A phenylalanine lies on a strand of this target, a NifB/NifX family molybdenum-iron cluster-binding protein from an uncultured Cohaesibacter species. Around it, neighbouring strands, loops and a helix form the site for a 93-residue helical minibinder. Nothing here comes from a lab: every structure and every outcome is computed.

The target sequence: MKIAISTTGNDLSAPVEPKFGRTPYFLIFDTETNTFELIENTMREATGGAGIKAAETIVKRKAQCVITGDCGPKALHALKRSGIKILSAKDVLVSEAIDLCHSNALIEL

The starting binder: SEENEEKMRRYLRKARNAIRQLRRLVRELKRMPNAPEEEKRRIKRNIRLAEEFALEYLEVARRHAPSEELRERIRRIKERLRRYTERVLEEMQ

Folding the sequences together gives this model.
């Protein structure tokens, strides 16, 4: 399963980023191989549609789940329409979010 | 216990995969001596992340190791990994 996590891209001890469309990076983690890909969110500074563009990036990478602090309504709708689960992780480290996702301990938006 | 030893082995496999990814990223960096500095910084960031995953998996494995000898072996692997990554990043400045 592939999980996309909103992150600063600096380290796993940083909190999950609070805003899906404005996060600097997405960490795409493959739970079967335990490998990752770090994807820059190049549209995070867009005056409009940042969340939609971020959602397109996640869909293209075939992630099945997104972990973020919060998600705007347009991005949320786009992700759900594509069959992608969105989980909220406020005040949670990136490393912890991966573990909590495995145990179904995160709240679905 | 047998459950603890199984968990140790599972996390050693996870660590091995992360280290394999780290070595692949190191090779990628070495193939690009003339790459733009921004691209080199991106790969170095990924190297540090791969190291962090490996060290975290090794620590879980260490905590579940059934003997002090195995815990010490895992600790030494962690130290060698840290020193290897530091040397690579210093050499590729």
């Amino acid at each position: 399963m592939k999980i996309a996590i909103s992150t600063t891209g600096n380290d796993l001890s940083a909190p999950v980023e609070p805003k899906f469309g404005r996060t600097p990076y997405f960490l795409i983690f493959d739970t079967e191989t335990n490998t990752f890909e770090l994807i820059e969110n190049t549209m995070r500074e867009a005056t409009g549609g940042a969340g939609i563009k971020a959602a397109e990036t996640i869909v293209k990478r075939k992630a099945q789940c997104v972990i973020t602090g919060d998600c705007g309504p347009k991005a949320l709708h786009a992700l759900k329409r594509s069959g992608i689960k969105i989980l909220s992780a406020k005040d949670v480290l990136v490393s912890e979010a991966i573990d909590l996702c495995h145990s179904n301990a995160l709240i679905e938006l | 216990s047998e459950e603890n030893e199984e968990k140790m082995r599972r996390y050693l496999r996870k660590a091995r995969n992360a280290i394999r990814q780290l070595r692949r990223l190191v090779r990628e960096l070495k193939r690009m001596p003339n790459a733009p500095e921004e691209e080199k910084r991106r790969i170095k960031r990924n190297i540090r992340l791969a190291e962090e995953f490996a060290l975290e998996y090794l620590e879980v494995a260490r905590r579940h190791a059934p003997s002090e000898e195995l815990r010490e072996r895992i600790r030494r692997i962690k130290e060698r990994l840290r020193r290897y990554t530091e040397r690579v990043l210093e050499e590729m400045q």

That phenylalanine is the target's Phe36, and the binder meets the site with its first two helices. Each trial mutates the best design so far, the incumbent, and is judged against it.

Does tryptophan in place of the binder's Phe53 hurt binding? Phe53, on helix 2, nestles among the target's Leu12, Leu27, Phe29, Phe36 and Ile98.

Prediction: Yes, it hurts, and the variant cannot be placed on the target reliably. This greasy pocket probably fits a single ring too closely to take a double one.

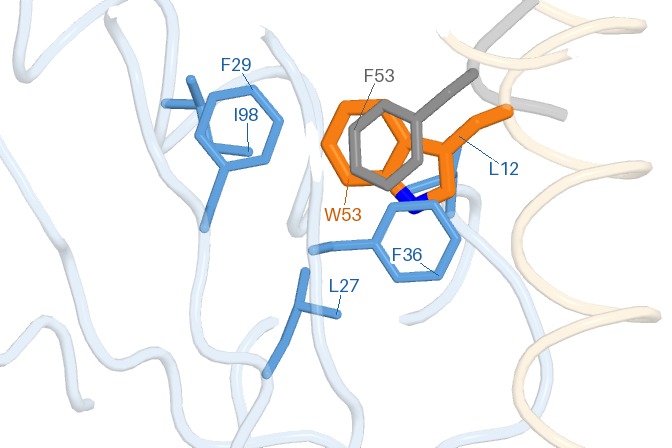
Tryptophan in place of Phe53 amid the target's Leu12, Leu27, Phe29, Phe36 and Ile98, with the old side chain gray, the new one orange and target residues blue. Only one of the repeated predictions is pictured each time, with dashes for its possible hydrogen bonds; the description keeps to bonds found in a majority of the models.

Is glutamine in place of Asn17, with asparagine in place of Gln21, a gain, a loss or neutral? On helix 1, Asn17 hydrogen-bonds to the backbone of the target's Thr33, while Gln21 lies against Thr35 and Phe36 and bonds to the latter's backbone.

Prediction: Loss, with no dependable binding mode. Changing an amide's reach could break a backbone hydrogen bond, but the two mutations cannot be judged separately.

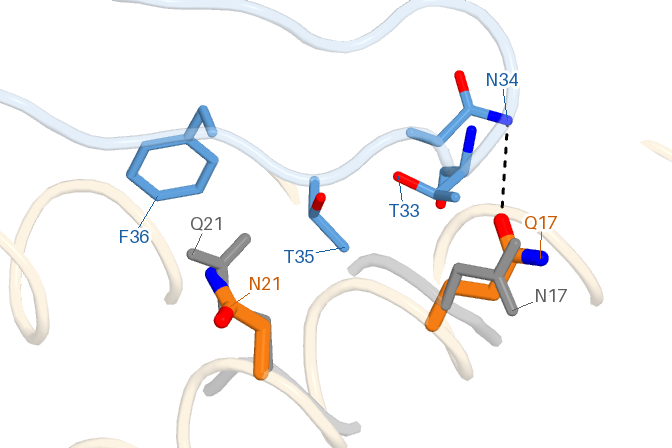
Glutamine at 17 and asparagine at 21, beside the target's Thr33, Asn34, Thr35 and Phe36.

What should we expect from valine in place of Ala50? This helix 2 alanine rests against the target's Phe36.

Prediction: Binding is likely much impaired, and the complex becomes uncertain. A methyl group seems to suit this spot, where a branched side chain could push the helix off the ring.

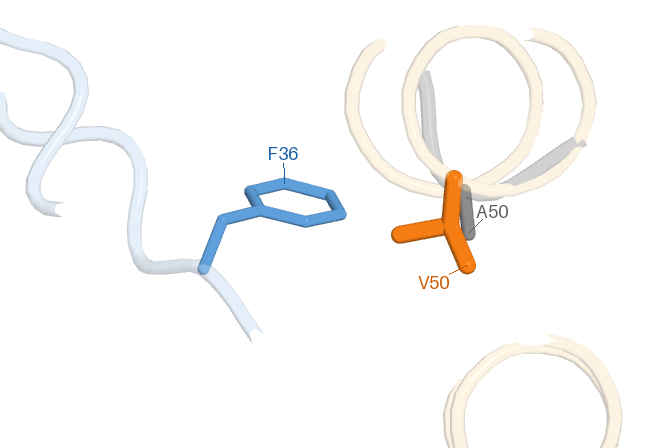
Valine in place of Ala50 near the target's Phe36, laid onto the earlier design's pose.

Does lysine in place of Leu49 hurt binding? From helix 2, the leucine touches the target's Asp11, Leu12, Phe36 and Leu38.

Prediction: Yes, badly, and no trustworthy pose emerges. Although Asp11 offers an opposite charge, the surroundings are mostly hydrophobic, and burying a charge there is probably costly.

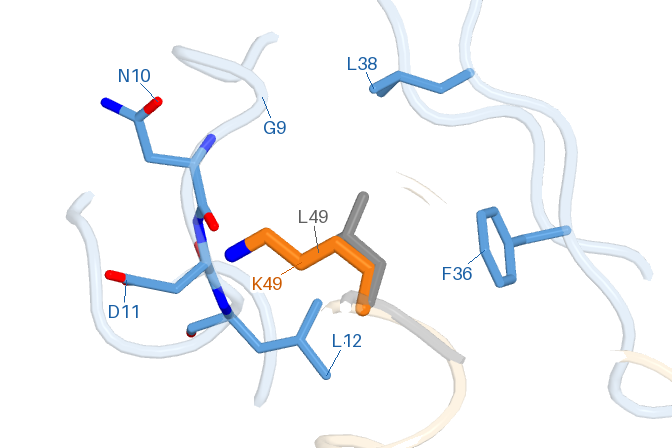
Lysine in place of Leu49, laid onto the earlier pose near the target's Asp11, Leu12, Phe36 and Leu38.

Where does isoleucine in place of Phe53 fall: gain, loss or neutral? The ring it replaces sits in the pocket between the target's Leu12, Phe36 and their hydrophobic neighbours.

Prediction: Loss, with the binder's placement in doubt. Isoleucine is greasy but smaller and branched. Taken with tryptophan, it suggests the pocket selects for shape as well as hydrophobicity.

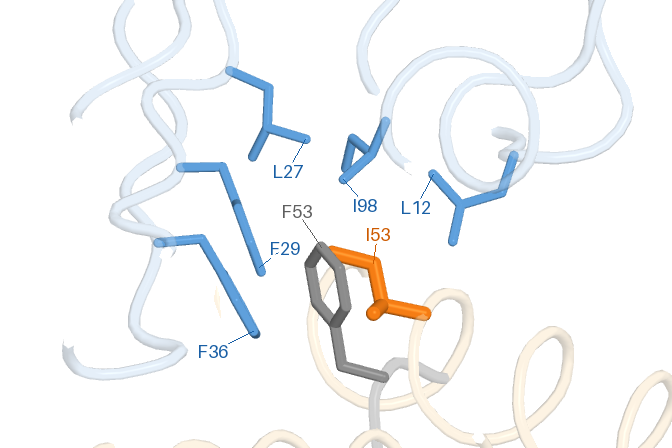
Isoleucine in place of Phe53 among the target's Leu12, Leu27, Phe29, Phe36 and Ile98.

How should aspartate in place of Glu52 compare with the incumbent? This helix 2 glutamate touches the target's Leu12 and like-charged Asp11, and hydrogen-bonds to the Leu12 backbone.

Prediction: Likely comparable, so the incumbent stays. Aspartate still touches Leu12 and remains near Asp11's charge, but lacks the hydrogen bond, which apparently matters little here.

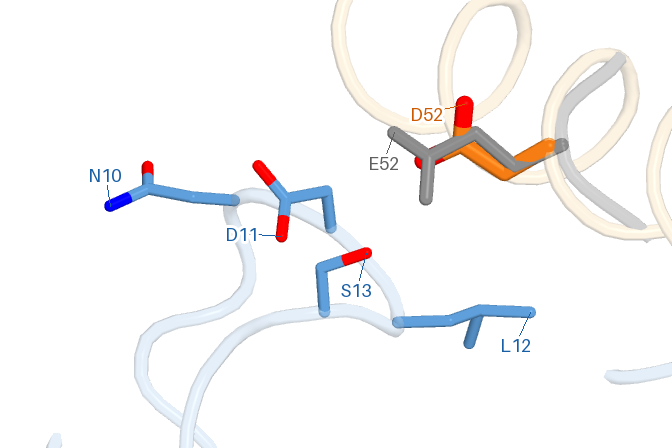
Aspartate in place of Glu52 beside the target's Asn10, Asp11, Leu12 and Ser13.

Does glutamate in place of Leu49 hurt binding? The leucine covers the target's Leu12, Phe36 and Leu38, with Asp11 alongside.

Prediction: Yes, severely, leaving no reliable arrangement of the two chains. Repulsion from Asp11 may contribute, but since both charges fare poorly, lost hydrophobic contact is the simpler explanation.

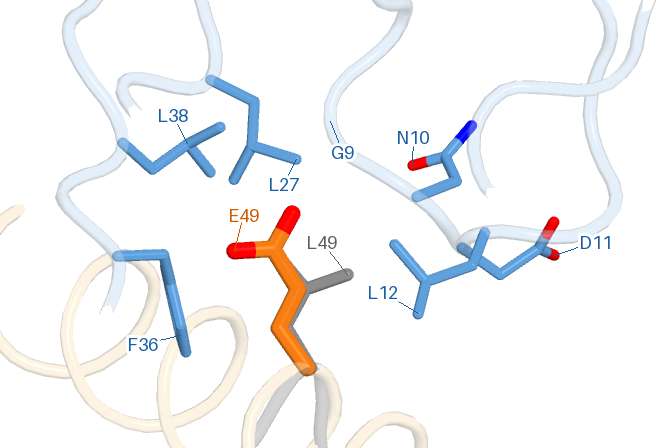
Glutamate in place of Leu49, laid onto the earlier pose near the target's Asp11, Leu12, Leu27, Phe36 and Leu38.

Is leucine in place of Gln21 a gain, a loss or neutral? The glutamine leans on the target's Thr35 and Phe36 and hydrogen-bonds to the Phe36 backbone.

Prediction: A large loss, with the pose unresolved. Leucine cannot hydrogen-bond to the strand, and the earlier asparagine may have been too short to. Both results fit a need for polarity and reach.

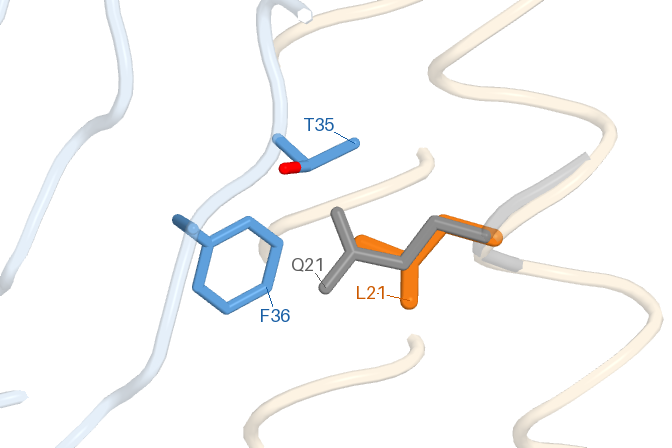
Leucine in place of Gln21, laid onto the earlier pose beside the target's Thr35 and Phe36.

What is the outlook for alanine in place of Lys14, with histidine in place of Glu56? Lys14, on helix 1, touches and hydrogen-bonds to the target's Asn34. Glu56, on helix 2, sits near the like-charged Asp99.

Prediction: Likely much improved, and this pair becomes the incumbent. Ala14 only grazes Asn34 and His102, while His56 meets Ser95 and Asp99 and hydrogen-bonds to the latter. The binder's Tyr11 now bonds to Asp99 too, and its Tyr57 contacts Ile98 and bonds to His102. Trading repulsion for a hydrogen bond plausibly helps, as might the room alanine frees, but neither mutation is tested alone.

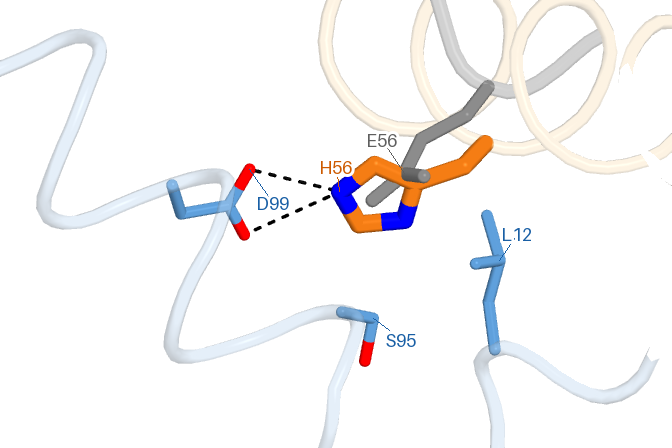
Histidine in place of Glu56 near the target's Leu12, Ser95 and Asp99.

Does leucine in place of Arg45, with arginine in place of His56, hurt binding? In the new incumbent, Arg45 on helix 2 lies against the target's Tyr25 and Leu38 and hydrogen-bonds to Tyr25. His56 engages Ser95 and Asp99.

Prediction: Yes, it hurts. Leu45 touches Asn10 and Leu38 but leaves Tyr25. Arg56, rather than pairing with Asp99, touches Leu12 and bonds to Ser13. The binder also loses Tyr11's bond to Asp99 and Tyr57's contact with Ile98. Either mutation could be responsible.

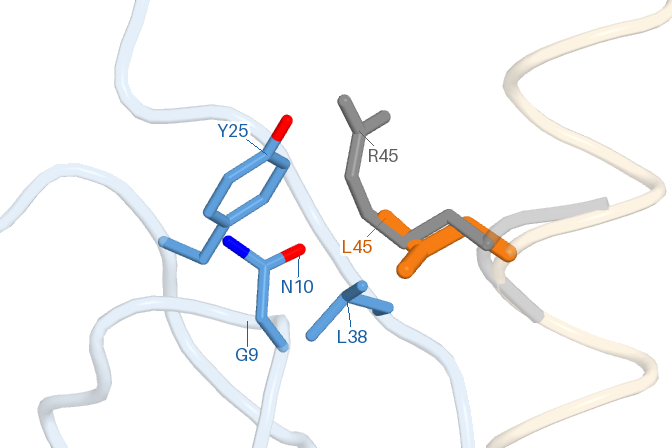
Leucine in place of Arg45 near the target's Gly9, Asn10, Tyr25 and Leu38.

Would leucine in place of Ala18 be a gain, a loss or neutral? This helix 1 alanine just brushes the target's Asn34.

Prediction: Loss. Leucine reaches Asn34 and Phe36, and the binder's Tyr57 picks up Phe29. However, Tyr57 leaves Ile98, and the bonds from Tyr11 to Asp99 and Arg45 to Tyr25 disappear. The added bulk seems to shift the whole binder.

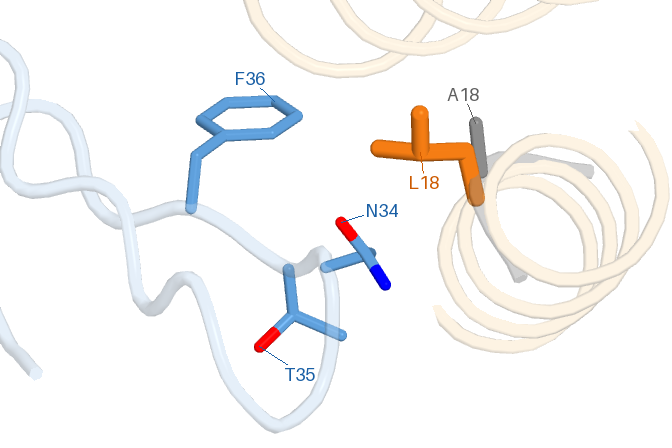
Leucine in place of Ala18 beside the target's Asn34, Thr35 and Phe36.

What should tryptophan in place of Asn46 do to binding? The asparagine, on helix 2, touches the target's Phe36.

Prediction: Binding is likely much impaired. Tryptophan spreads across Phe36, Glu37 and Leu38, but the binder's Arg45 no longer rests on Tyr25, nor its Tyr57 on His102. The big ring may disturb the fit elsewhere.

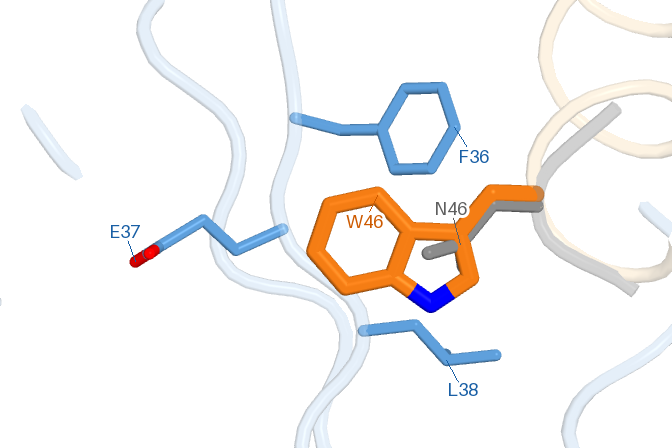
Tryptophan in place of Asn46 beside the target's Phe36, Glu37 and Leu38.

Does phenylalanine in place of Arg45 hurt binding? The arginine runs along the target's Leu38 and Tyr25, hydrogen-bonding to the tyrosine.

Prediction: Yes, greatly. The ring meets Gly9, Asn10 and Leu38 but, like leucine before it, misses Tyr25. Arginine probably suits this spot because it combines a greasy stem with a polar tip.

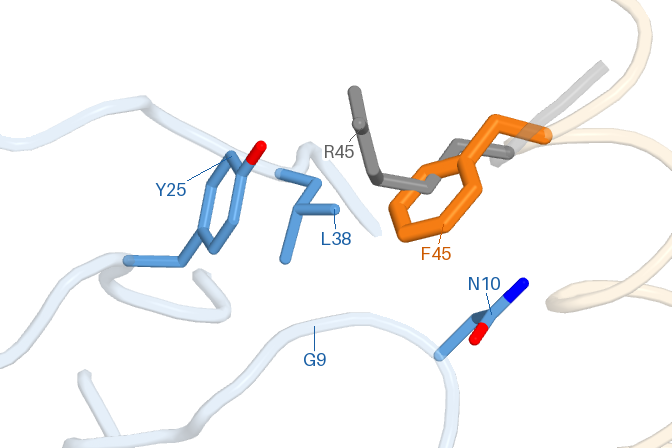
Phenylalanine in place of Arg45 near the target's Gly9, Asn10, Tyr25 and Leu38.

Is methionine in place of Arg45, with isoleucine in place of Glu52, a gain, a loss or neutral? The old side chains hydrogen-bond to the target's Tyr25 and Leu12 backbone respectively, and also touch Leu38 and Asp11.

Prediction: A large loss. Met45 still touches Tyr25 and Leu38, and Ile52 meets Asn10 and Leu12, but both bonds are gone. Other contacts shuffle: the binder's Leu49 trades Leu12 for Leu27, and its Asn46 leaves Phe36 and bonds to the Leu38 backbone. Blame cannot be divided, though every Arg45 replacement so far lacks the Tyr25 bond.

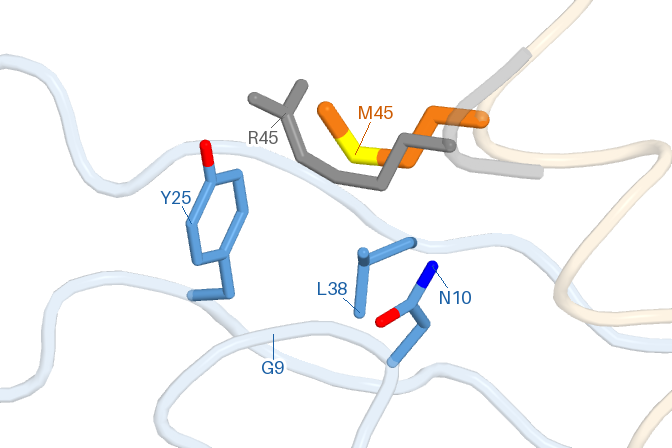
Methionine in place of Arg45 near the target's Gly9, Asn10, Tyr25 and Leu38.

How should phenylalanine in place of Tyr57 fare? This helix 2 tyrosine contacts the target's Ile98 and His102 and hydrogen-bonds to the histidine.

Prediction: Binding is likely improved, and the variant becomes the incumbent. Phe57 gives up His102 and sits against Phe29 and Ile98, while the binder's Tyr11 gains contact with His102. Without its hydroxyl, the ring seems to settle more comfortably into the hydrophobic patch.

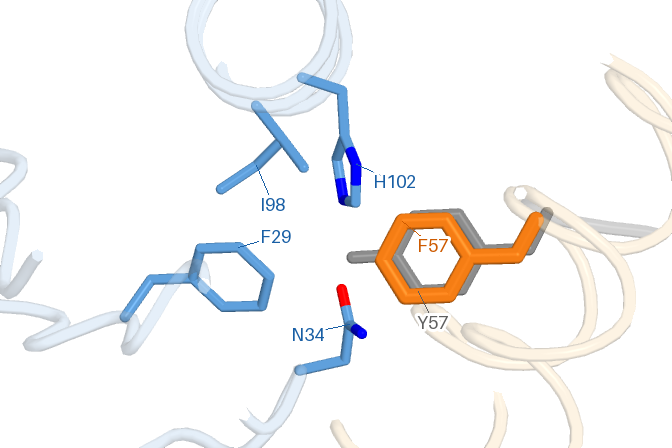
Phenylalanine in place of Tyr57 among the target's Phe29, Asn34, Ile98 and His102.

Does glutamate in place of Asn17 hurt binding? The asparagine touches the target's Thr33 and hydrogen-bonds to its backbone.

Prediction: No, it helps, and Glu17 is carried forward. It lies along Thr33 and Asn34 without the backbone bond. The contacts do not clearly explain the gain, though glutamate's greater liking for helices could contribute.

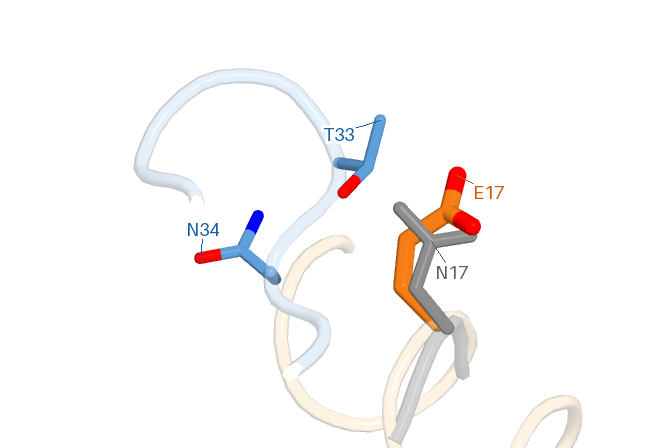
Glutamate in place of Asn17 beside the target's Thr33 and Asn34.

Is arginine in place of Glu6, with serine in place of Ala50, a gain, a loss or neutral? Glu6, on helix 1, has no lasting contact with the target, while Ala50 rests on Phe36.

Prediction: Loss. Arg6 makes no lasting contact either, and Ser50 still touches Phe36. A hydroxyl pressed against that ring may be unwelcome, but this trial cannot separate the mutations.

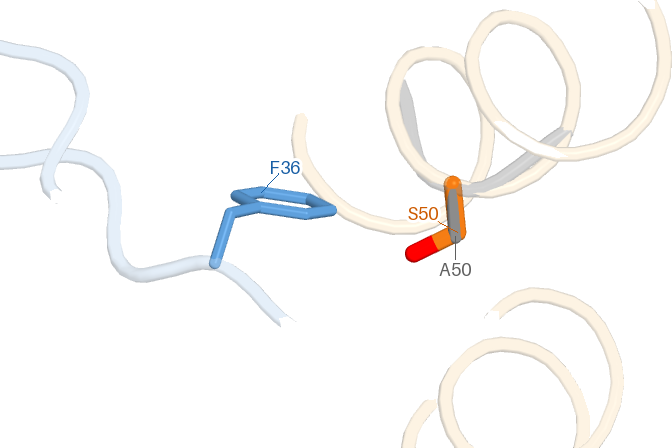
Serine in place of Ala50 beside the target's Phe36.

What is expected of tyrosine in place of Phe53? The phenylalanine still fills the pocket formed by the target's Leu12, Leu27, Phe29, Phe36 and Ile98.

Prediction: Binding is likely much impaired, and no convincing complex forms. The hydroxyl adds length and polarity where there seems to be room for neither, reinforcing the picture of a closely fitted pocket.

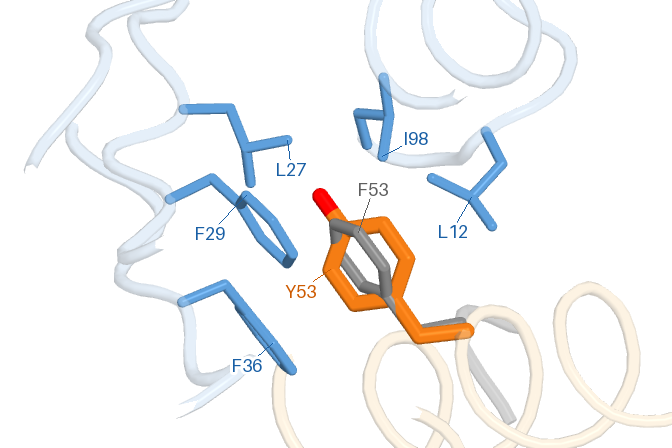
Tyrosine in place of Phe53 among the target's Leu12, Leu27, Phe29, Phe36 and Ile98.

Does arginine in place of Glu6, on its own, hurt binding? The glutamate has no regular partner on the target.

Prediction: No, binding is essentially unchanged, and the incumbent stays. Arginine finds no regular partner either. This points to Ser50 as the cause of the earlier pair's loss.

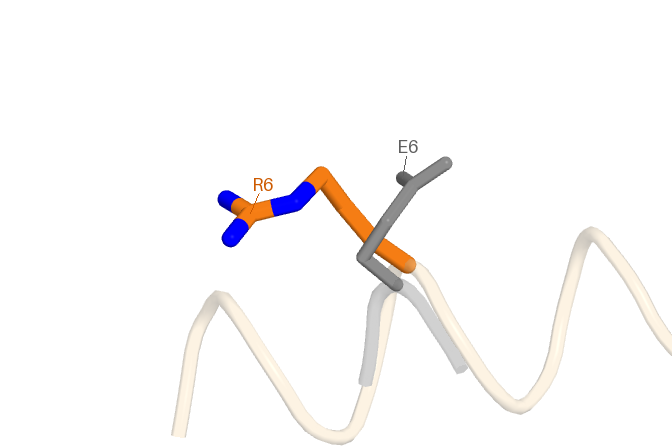
Arginine in place of Glu6, with no target residue close enough to be drawn.

The best design overall carries Ala14, Glu17, His56 and Phe57. Its interface is confidently modelled, and its predicted binding is far better than that of the starting binder.

The final sequence: SEENEEKMRRYLRAAREAIRQLRRLVRELKRMPNAPEEEKRRIKRNIRLAEEFALHFLEVARRHAPSEELRERIRRIKERLRRYTERVLEEMQ

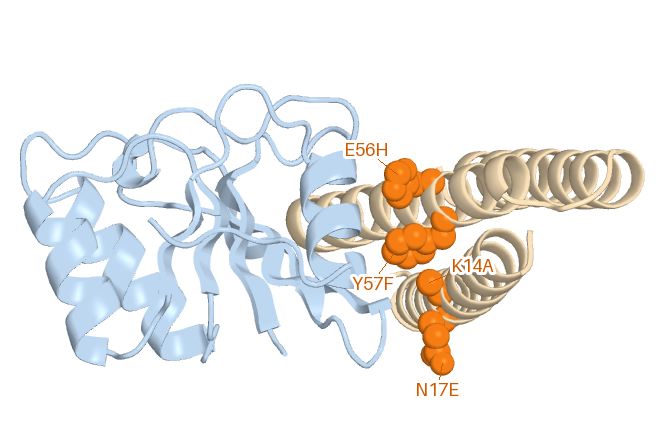
The final complex, with the target pale blue, the binder pale orange and the side chains that differ from the start as orange spheres.

The predictions favor a binder that fits closely over the hydrophobic patch around the target's Phe36. On helix 2, that means phenylalanine at 53 in the pocket, leucine at 49 across Leu12, Phe36 and Leu38, a small nonpolar alanine at 50, and phenylalanine at 57 against Phe29 and Ile98.

Around that core, they favor polar side chains with the right reach: the binder's Gln21 to the Phe36 backbone, Arg45 to Tyr25, and Tyr11 and His56 to Asp99, with histidine supported only alongside Ala14. Glutamate is preferred to asparagine at 17, while 52 accepts either acid and 6 tolerates a charge reversal.

They disfavor charge at 49, a different size or an added hydroxyl at 50 or 53, hydrophobic replacements at 21 or 45, and bulk at 18 or 46, where extra local contact comes at the expense of contacts elsewhere.